A nanobody against adenylate kinase, one mutation at a time

Our target is adenylate kinase from Bacteria candidate phyla, with this sequence: MDTHIQTIKTWLGTGSINIFGLPFAGKDTQGRLFANYLEGVLISGGDILRKSQSNLELQRIMAAGEIIPTSLWEEIVVPFLANPEFAQKPLILSEVGRLQGEERIVEKATLATGHPQKAVILLQLTDQEVWNRFDAAQQEGDRGERADDRRDVIQTRLDSYHHKVMPVIEHYRSNGLLIEVDGAQSRQDVTEQIITSLVARAT

Our starting binder is a nanobody: QVQLQESGGGLVQAGGSLRLSCKASGILLRFYLVTWYRQAPGKERELVALINKDDIIWTVDSVKGRFTISRDNVQNTVYLEMNNLKPEDTAVYYCNAALPGTRDVYWGQGTQVTVSS

The two are predicted to dock like this:
């Protein structure tokens, strides 16, 4: 494990890994684990947007429920990734650039700022497995009442994944960056498969 | 001892031009991500343009087509050529150099650019 992690760190340098997955696939959990293992910075799309809260045009667009234009999104993402505090670290991206057109911005921004995207990981689940995990979380009753735990929110995310996110995944597949991982495994086995796949890329 | 020294600022009329220089000693800018930032009074510092070790360049949209970043490896200097200057370009301009994978991050002292209408 430690030798494999060191191999990945040497190969990754200050580059980035972007982790995608269906709802409940565990992309946030794996992102946190690998940011810790690789001594990197975990970054989500939400983190980038929260940093830009003072941008009045962005706030207007978000309040209107509109899609952020790619040119505005680029102007938010590049300065965020250029942060000198990130210069010495790899980035673990949690599904950053999931909408069509944004993937090219992420590729440009990561390359320009010294964090080239070196792998894209897709944590795969079937829709049925997503619903099984949703139902299990509702049974515990301790998941709370967050909007994204509601059934209609999950259905919207599944629809978005199949219709809007898949073209982005196909872009990464065609460029040879995509690593597909069975998300139905235990957390440990998912982590092991990710490590094995990254080591294979590093050698 | 590493130092970044900005120069080339000053007072200029709207529509005019300036060329800022960021000259380094103690490091070779060839290997660094070099970024120009600016900060106007009462505003947050903003990224204006960058150039990385592979000569990949990015500029913020508000100055695109007017500002050009470049590097001269013989002079160990990064330039920001600013054309068609506008009053909203008035700011202190800072040079930053960062070596990816290290703690080598350096800032210059800043140079004032003032654009009068």
């Amino acid at each position: 494990m430690d030798t494999h992690i060191q191999t990945i760190k040497t190969w990754l340098g200050t580059g980035s890994i972007n982790i995608f997955g269906l709802p409940f696939a565990g992309k946030d959990t794996q992102g946190r684990l690998f940011a810790n293992y690789l001594e990197g910075v975990l970054i989500s799309g939400g983190d980038i947007l929260r940093k830009s809260q003072s941008n009045l045009e962005l706030q207007r667009i978000m309040a209107a429920g509109e899609i952020i234009p790619t040119s505005l999104w680029e102007e938010i993402v590049v300065p965020f990734l250029a942060n000198p505090e990130f210069a010495q670290k790899p980035l673990i991206l949690s599904e950053v650039g999931r909408l069509q057109g944004e993937e090219r911005i992420v590729e440009k921004a990561t390359l320009a700022t010294g964090h080239p995207q070196k792998a894209v990981i897709l944590l795969q689940l079937t829709d049925q497995e997503v619903w099984n995990r949703f139902d299990a979380a509702q049974q515990e009753g301790d998941r709370g009442e967050r909007a994204d735990d509601r059934r209609d929110v999950i259905q919207t995310r599944l629809d978005s994944y199949h219709h809007k996110v898949m073209p982005v995944i196909e872009h990464y597949r065609s460029n040879g960056l995509l690593i597909e991982v069975d998300g139905a495994q235990s957390r440990q086995d998912v982590t092991e498969q990710i490590i094995t796949s990254l080591v294979a890329r590093a050698t | 001892q590493v130092q970044l020294q900005e120069s080339g600022g000053g007072l200029v009329q709207a529509g005019g031009s300036l060329r800022l220089s960021c000259k380094a000693s103690g490091i070779l800018l060839r290997f660094y991500l070099v970024t120009w930032y600016r900060q106007a009074p009462g505003k947050e510092r903003e990224l204006v343009a960058l150039i990385n070790k592979d000569d990949i360049i990015w500029t913020v949209d508000s100055v695109k087509g007017r500002f050009t970043i470049s590097r001269d490896n013989v002079q160990n200097t990064v330039y920001l050529e600013m054309n068609n200057l506008k009053p909203e370009d008035t700011a202190v301009y800072y040079c930053n150099a960062a070596l990816p994978g290290t703690r080598d991050v350096y800032w210059g002292q800043g140079t004032q650019v003032t654009v009068s209408s």

Let's look at the site, numbering residues sequentially along each chain, with no antibody scheme. The target presents a helical surface that includes E74, E75, V78, P79, P84, A87 and L111 to T113, bordered by loop residues such as T14, Q88 and G114. The nanobody covers the helical surface with CDR1, CDR2 and part of its framework, while CDR3 lies by the target's P84, A87 and Q88.

Every structure and every effect on binding here comes from computation, and none has been measured. We compare each variant with the best design so far, which we call the reference.

Variant 1. We begin with G101S in CDR3, where the glycine makes a backbone-to-backbone hydrogen bond with the target's A87. The predicted effect on binding is strongly detrimental. The variant has no reliable pose, so we cannot read off new contacts. Two backbones this close may leave no room for a side chain, or the loop may need a conformation that only glycine adopts easily.

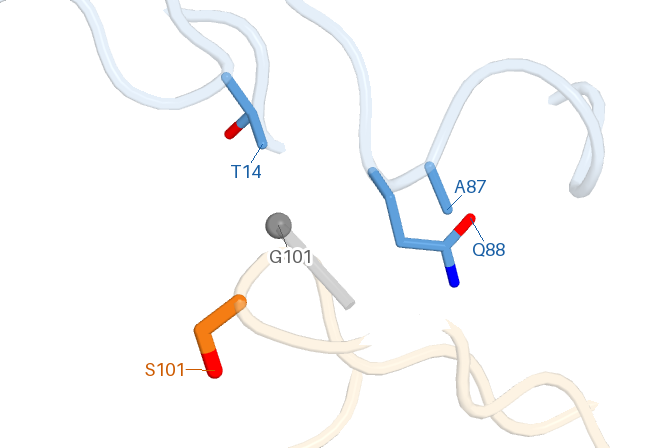
G101S near the target's T14, A87 and Q88, with the old side chain in gray, the new one in orange and target residues in blue. The close-ups each come from a single predicted structure, whose polar contacts are dashed; the discussion ignores those that don't recur across predictions.

Variant 2. Next is L33F in CDR1, where the leucine rests against the target's T113. The change seems to hurt predicted binding badly, and the complex is no longer modelled with confidence. Phenylalanine is hydrophobic too, but its rigid ring may be a poor fit for the space leucine fills.

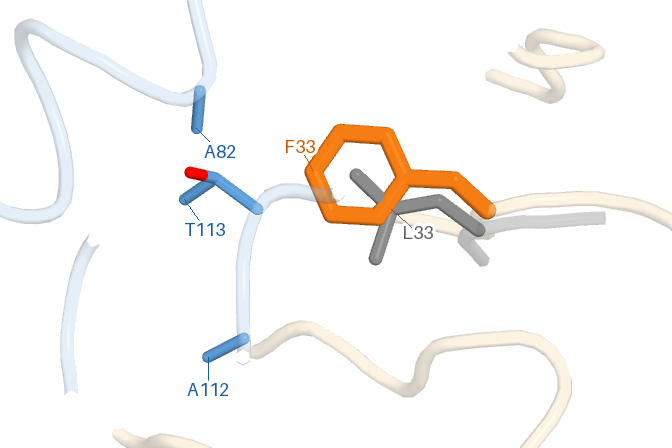
L33F beside the target's A82, A112 and T113.

Variant 3. Now consider W58Y in CDR2. The tryptophan hydrogen-bonds to the target's E74 and lies across E74, E75, V78 and P79. Modelled with the target, the variant is seemingly a far weaker binder, with no dependable pose. Tyrosine offers a ring and a hydrogen-bond donor, but it probably cannot cover the same surface while putting that donor in the right place.

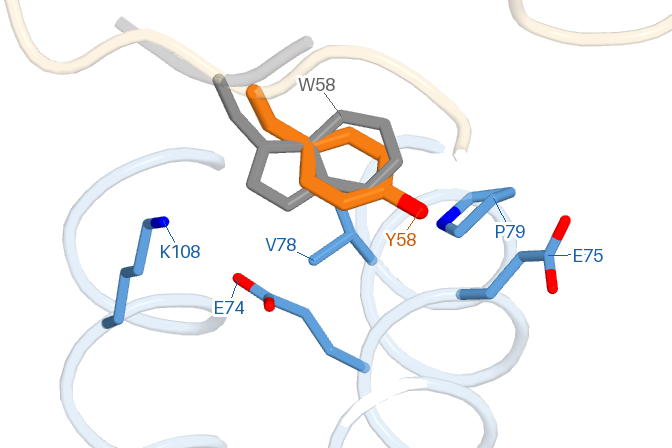
W58Y with the target's E74, E75, V78, P79 and K108.

Variant 4. G101R puts a long, positively charged side chain on the glycine that bonds to the backbone of the target's A87. In this binder, it sharply reduces predicted binding, and the placement becomes uncertain. Since little serine fares badly too, the likely problem is the loss of glycine itself.

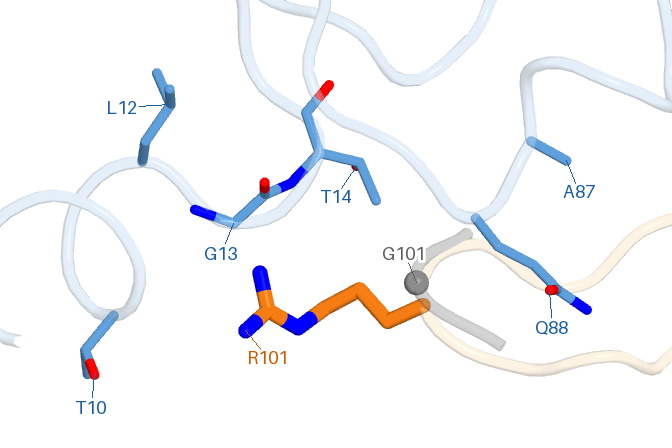
G101R among the target's G13, T14, A87 and Q88.

Variant 5. One position earlier in CDR3 we have P100T. The proline only grazes the target's T14, A87 and G114. The computed direction for binding is downward, plainly though less steeply, and again no pose can be trusted. Threonine may give up proline's hold on the loop's shape without reaching far enough to gain anything in return.

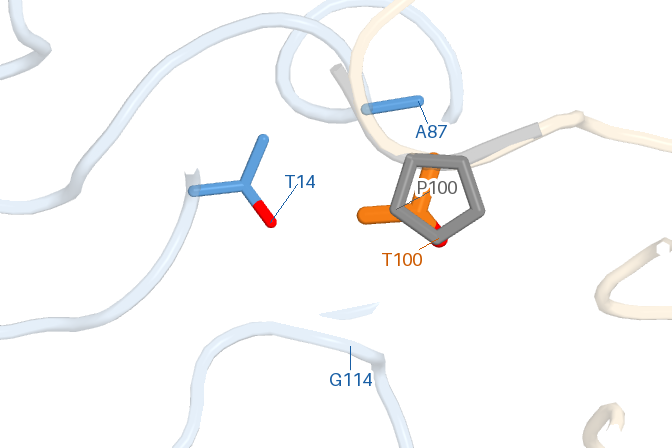
P100T facing the target's T14, A87 and G114.

Variant 6. L33V shortens the leucine that leans on the target's T113. For this mutation, predicted binding is much lower, and no convincing complex emerges. Valine may fall short of the threonine. With the phenylalanine result, that suggests a position sensitive to size in both directions.

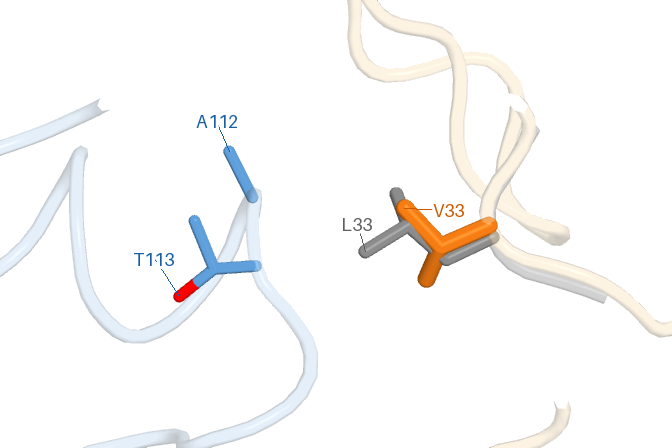
L33V next to the target's A112 and T113.

Variant 7. L33Y gives that same leucine, the partner of the target's T113, a ring and a hydroxyl. The computed effect is heavily unfavorable, leaving the binding mode unresolved. The ring presumably fits no better than phenylalanine's, and there is no sign that a polar tip compensates.

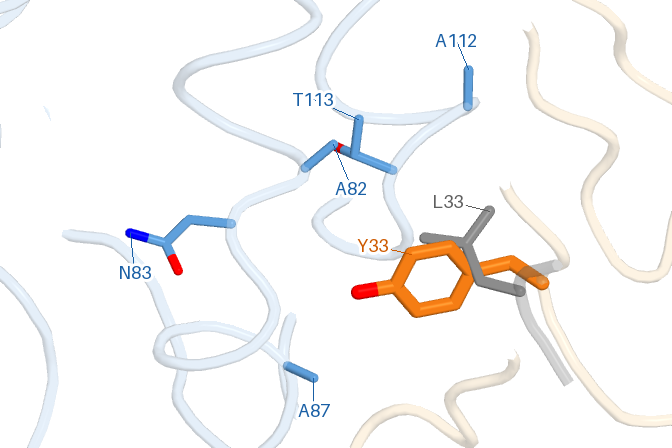
L33Y with the target's A82, N83, A87, A112 and T113.

Variant 8. In CDR2, I56V removes one methyl group from an isoleucine nestled against the target's L111 and A112. The change seems to cost a great deal of predicted binding, and the pose is in doubt. Less hydrophobic contact is a plausible cause, although the contacts alone do not explain so large a response to so small a mutation.

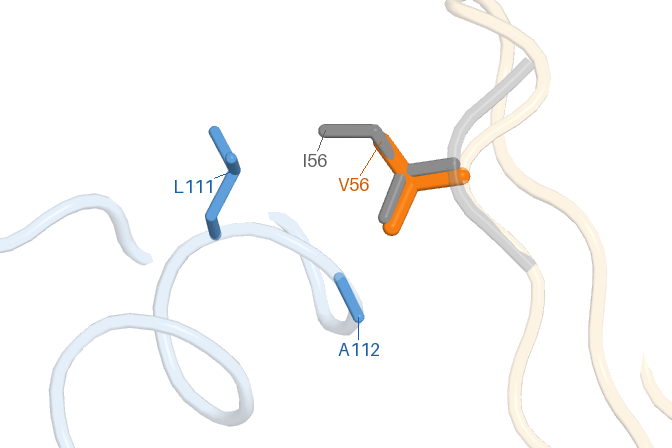
I56V beside the target's L111 and A112.

Variant 9. W58L puts an aliphatic side chain in place of the tryptophan that spans the target's E74 to P79. This variant models as a much weaker binder, without a credible pose of its own. Leucine cannot donate a side-chain hydrogen bond to E74 and has less surface to offer, so hydrophobic character alone appears insufficient.

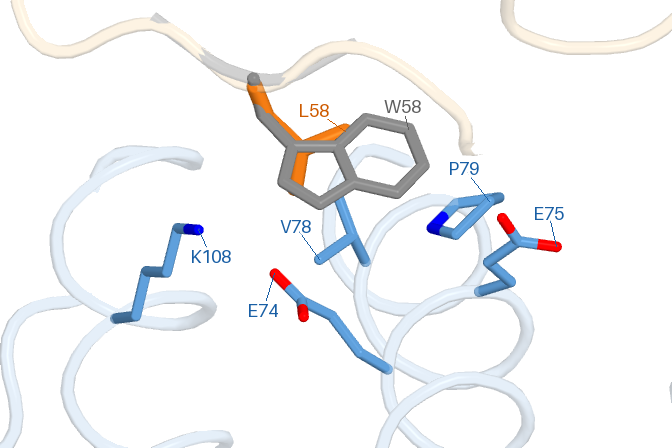
W58L laid onto the earlier design's pose, with the target's E74, E75, V78, P79 and K108.

Variant 10. L50Y enlarges a CDR2 leucine that lightly brushes the target's V78, A82, A112 and T113. In this binder, it greatly reduces expected binding, and we get no trustworthy arrangement of the chains. Light contact need not mean spare room. The leucine sits between helical stretches of the target, where a tyrosine could push the partners apart.

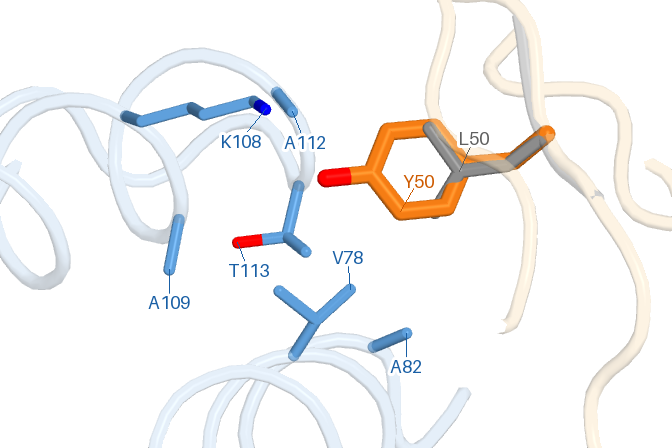
L50Y laid onto the earlier design's pose, among the target's V78, A82, K108, A112 and T113.

Variant 11. With G101H, an imidazole ring goes onto the glycine paired with the target's A87. Predicted binding heads steeply downward, and the complex is poorly defined. Serine, arginine and histidine differ widely in size and charge, so their shared result points to a need for glycine's compactness or backbone freedom.

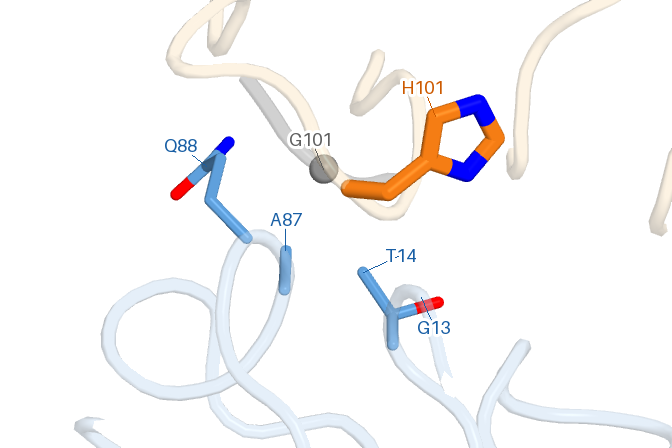
G101H near the target's G13, T14, A87 and Q88.

Variant 12. I56Y makes an aromatic residue of the isoleucine that contacts the target's L111 and A112. Here computed binding is far lower, with no secure pose. As both a smaller and a larger replacement lose ground, this spot probably favors isoleucine's particular shape.

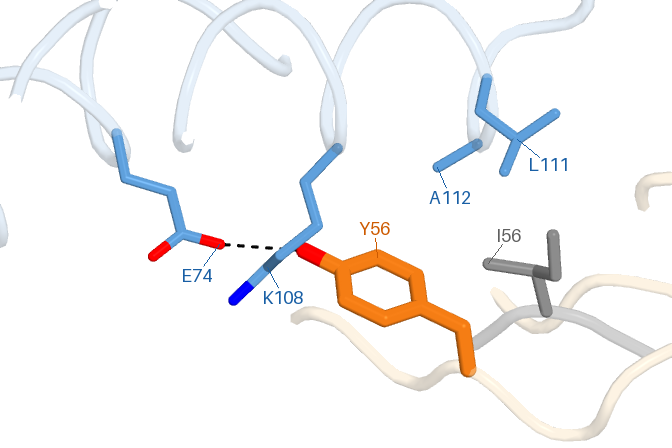
I56Y with the target's E74, K108, L111 and A112.

Variant 13. Our reference is still the starting design as we come to A98V in CDR3. The alanine makes only glancing contact with the target's A87. The predicted effect on binding is clearly favorable. The valine now sits against the target's P84, which the binder's V105 also touches. Its extra methyl groups probably fill a gap beside the nonpolar proline ring. We carry A98V forward as the new reference.

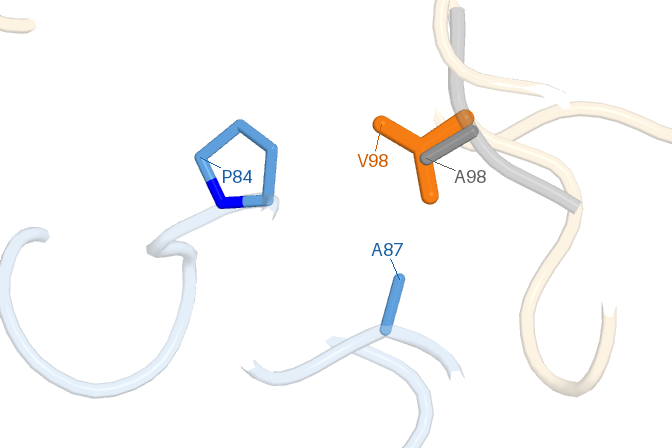
A98V beside the target's P84 and A87.

Variant 14. On that background, R103H replaces a CDR3 arginine that lies along the target's Q88. The change seems to do next to nothing to predicted binding. Histidine keeps the contact with Q88 and adds a hydrogen bond to it. That bond may merely replace ones both side chains could make with water, so a new polar contact need not be a net gain. The reference keeps its arginine.

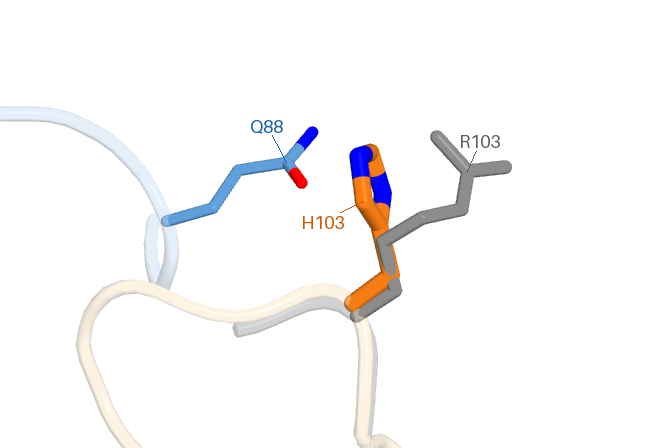
R103H next to the target's Q88.

Variant 15. W58N swaps in a small amide for the tryptophan that bonds to the target's E74 and covers E75, V78 and P79. In the modelled complex, the variant looks like a far weaker binder, and its position is unreliable. Asparagine can donate a hydrogen bond but has little reach or surface. Together with tyrosine and leucine, it suggests that this position needs the breadth and geometry of the whole indole.

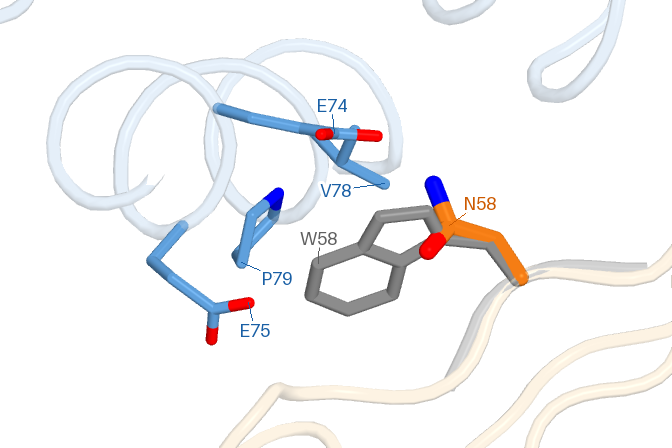
W58N laid onto the earlier design's pose, with the target's E74, E75, V78 and P79.

Variant 16. P100M puts a long, flexible side chain in place of the proline that skims the target's T14, A87 and G114. In this binder, it boosts predicted binding substantially. Methionine settles firmly against those residues and reaches the target's H115 as well. Elsewhere, the binder's L50 now presses on the target's A112. The likely reason is that methionine fills a recess that proline leaves mostly empty, and for which threonine would be too short and polar. The reference becomes A98V+P100M.

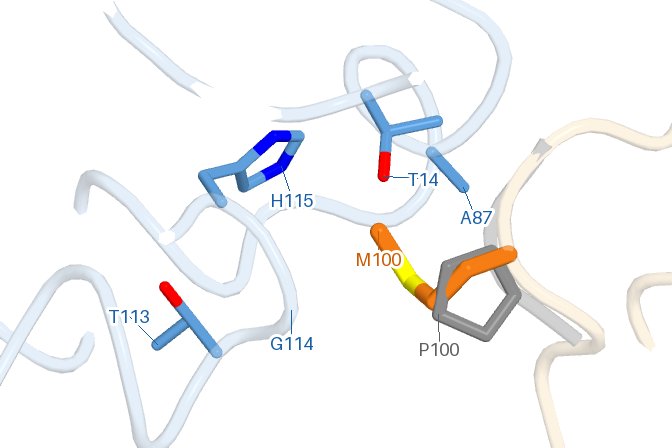
P100M among the target's T14, A87, T113, G114 and H115.

Variant 17. M100R exchanges that methionine, in contact with the target's T14, A87, G114 and H115, for another long side chain. The computed trend in binding is sharply downward, and no well-defined pose remains. Length alone is apparently not enough. Arginine's bulky, charged tip would be costly to bury among these residues, none of which is acidic. Methionine stays.

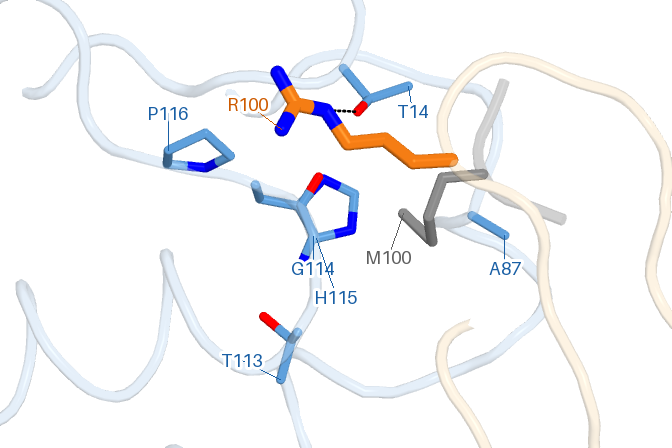
M100R with the target's T14, A87, G114, H115 and P116.

Variant 18. R103K keeps the positive charge of the arginine lying against the target's Q88 but changes its shape. For this mutation, predicted binding is plainly higher. Lysine touches the same Q88, so the contacts do not explain the gain. Its slimmer end may be easier to accommodate than either arginine's guanidinium or histidine's ring, but that is conjecture. We keep R103K.

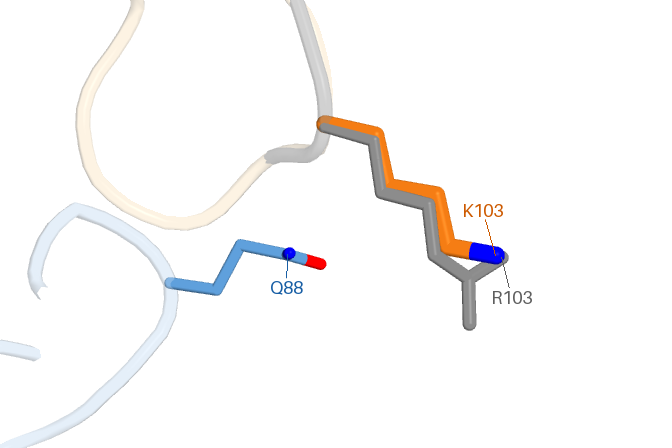
R103K alongside the target's Q88.

That leaves A98V+P100M+R103K as the best design overall. It is predicted to bind far better than the start, and its interface is modelled with confidence. Here is its sequence: QVQLQESGGGLVQAGGSLRLSCKASGILLRFYLVTWYRQAPGKERELVALINKDDIIWTVDSVKGRFTISRDNVQNTVYLEMNNLKPEDTAVYYCNAVLMGTKDVYWGQGTQVTVSS

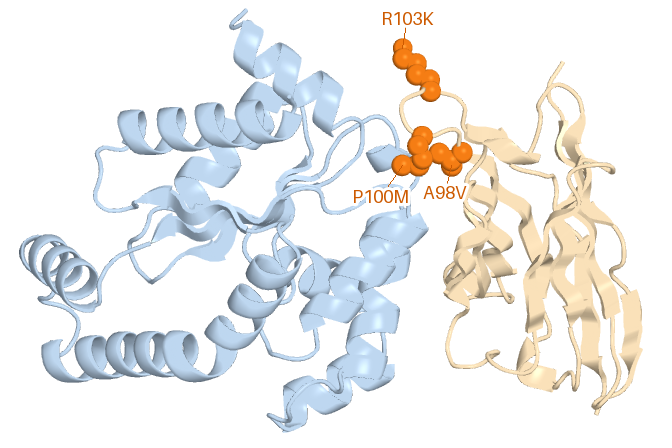
The whole final complex, with the target in pale blue, the binder in pale orange and the side chains changed by A98V+P100M+R103K as orange spheres.

So what does this target want from a binder? On the helical surface, the predictions favor the shapes we started with. Tryptophan at binder position 58 bonds to the target's E74 and covers E75 and V78. Isoleucine at 56 meets the target's L111 and A112, leucine at 33 meets T113, and leucine at 50 meets A112.

Other binder residues contribute contacts in the final model but go untested. N52 bonds to the backbone of the target's L111 and A112, E44 bonds to its S54, L47 touches its P79, and V60 touches its E75. The binder's D61 makes a backbone-mediated hydrogen bond with that same E75, despite their like charges.

In CDR3, the predictions favor nonpolar side chains that fill out light contacts: valine at 98, joining V105 against the target's P84, and methionine at 100, reaching the target's T14, A87, G114 and H115. They also favor glycine at 101 for the backbone bond to the target's A87, and lysine at 103 beside its Q88.

They argue against adding a side chain at binder position 101, putting threonine or arginine at 100, placing aromatic rings at 33, 50 or 56, and shrinking 33, 56 or 58.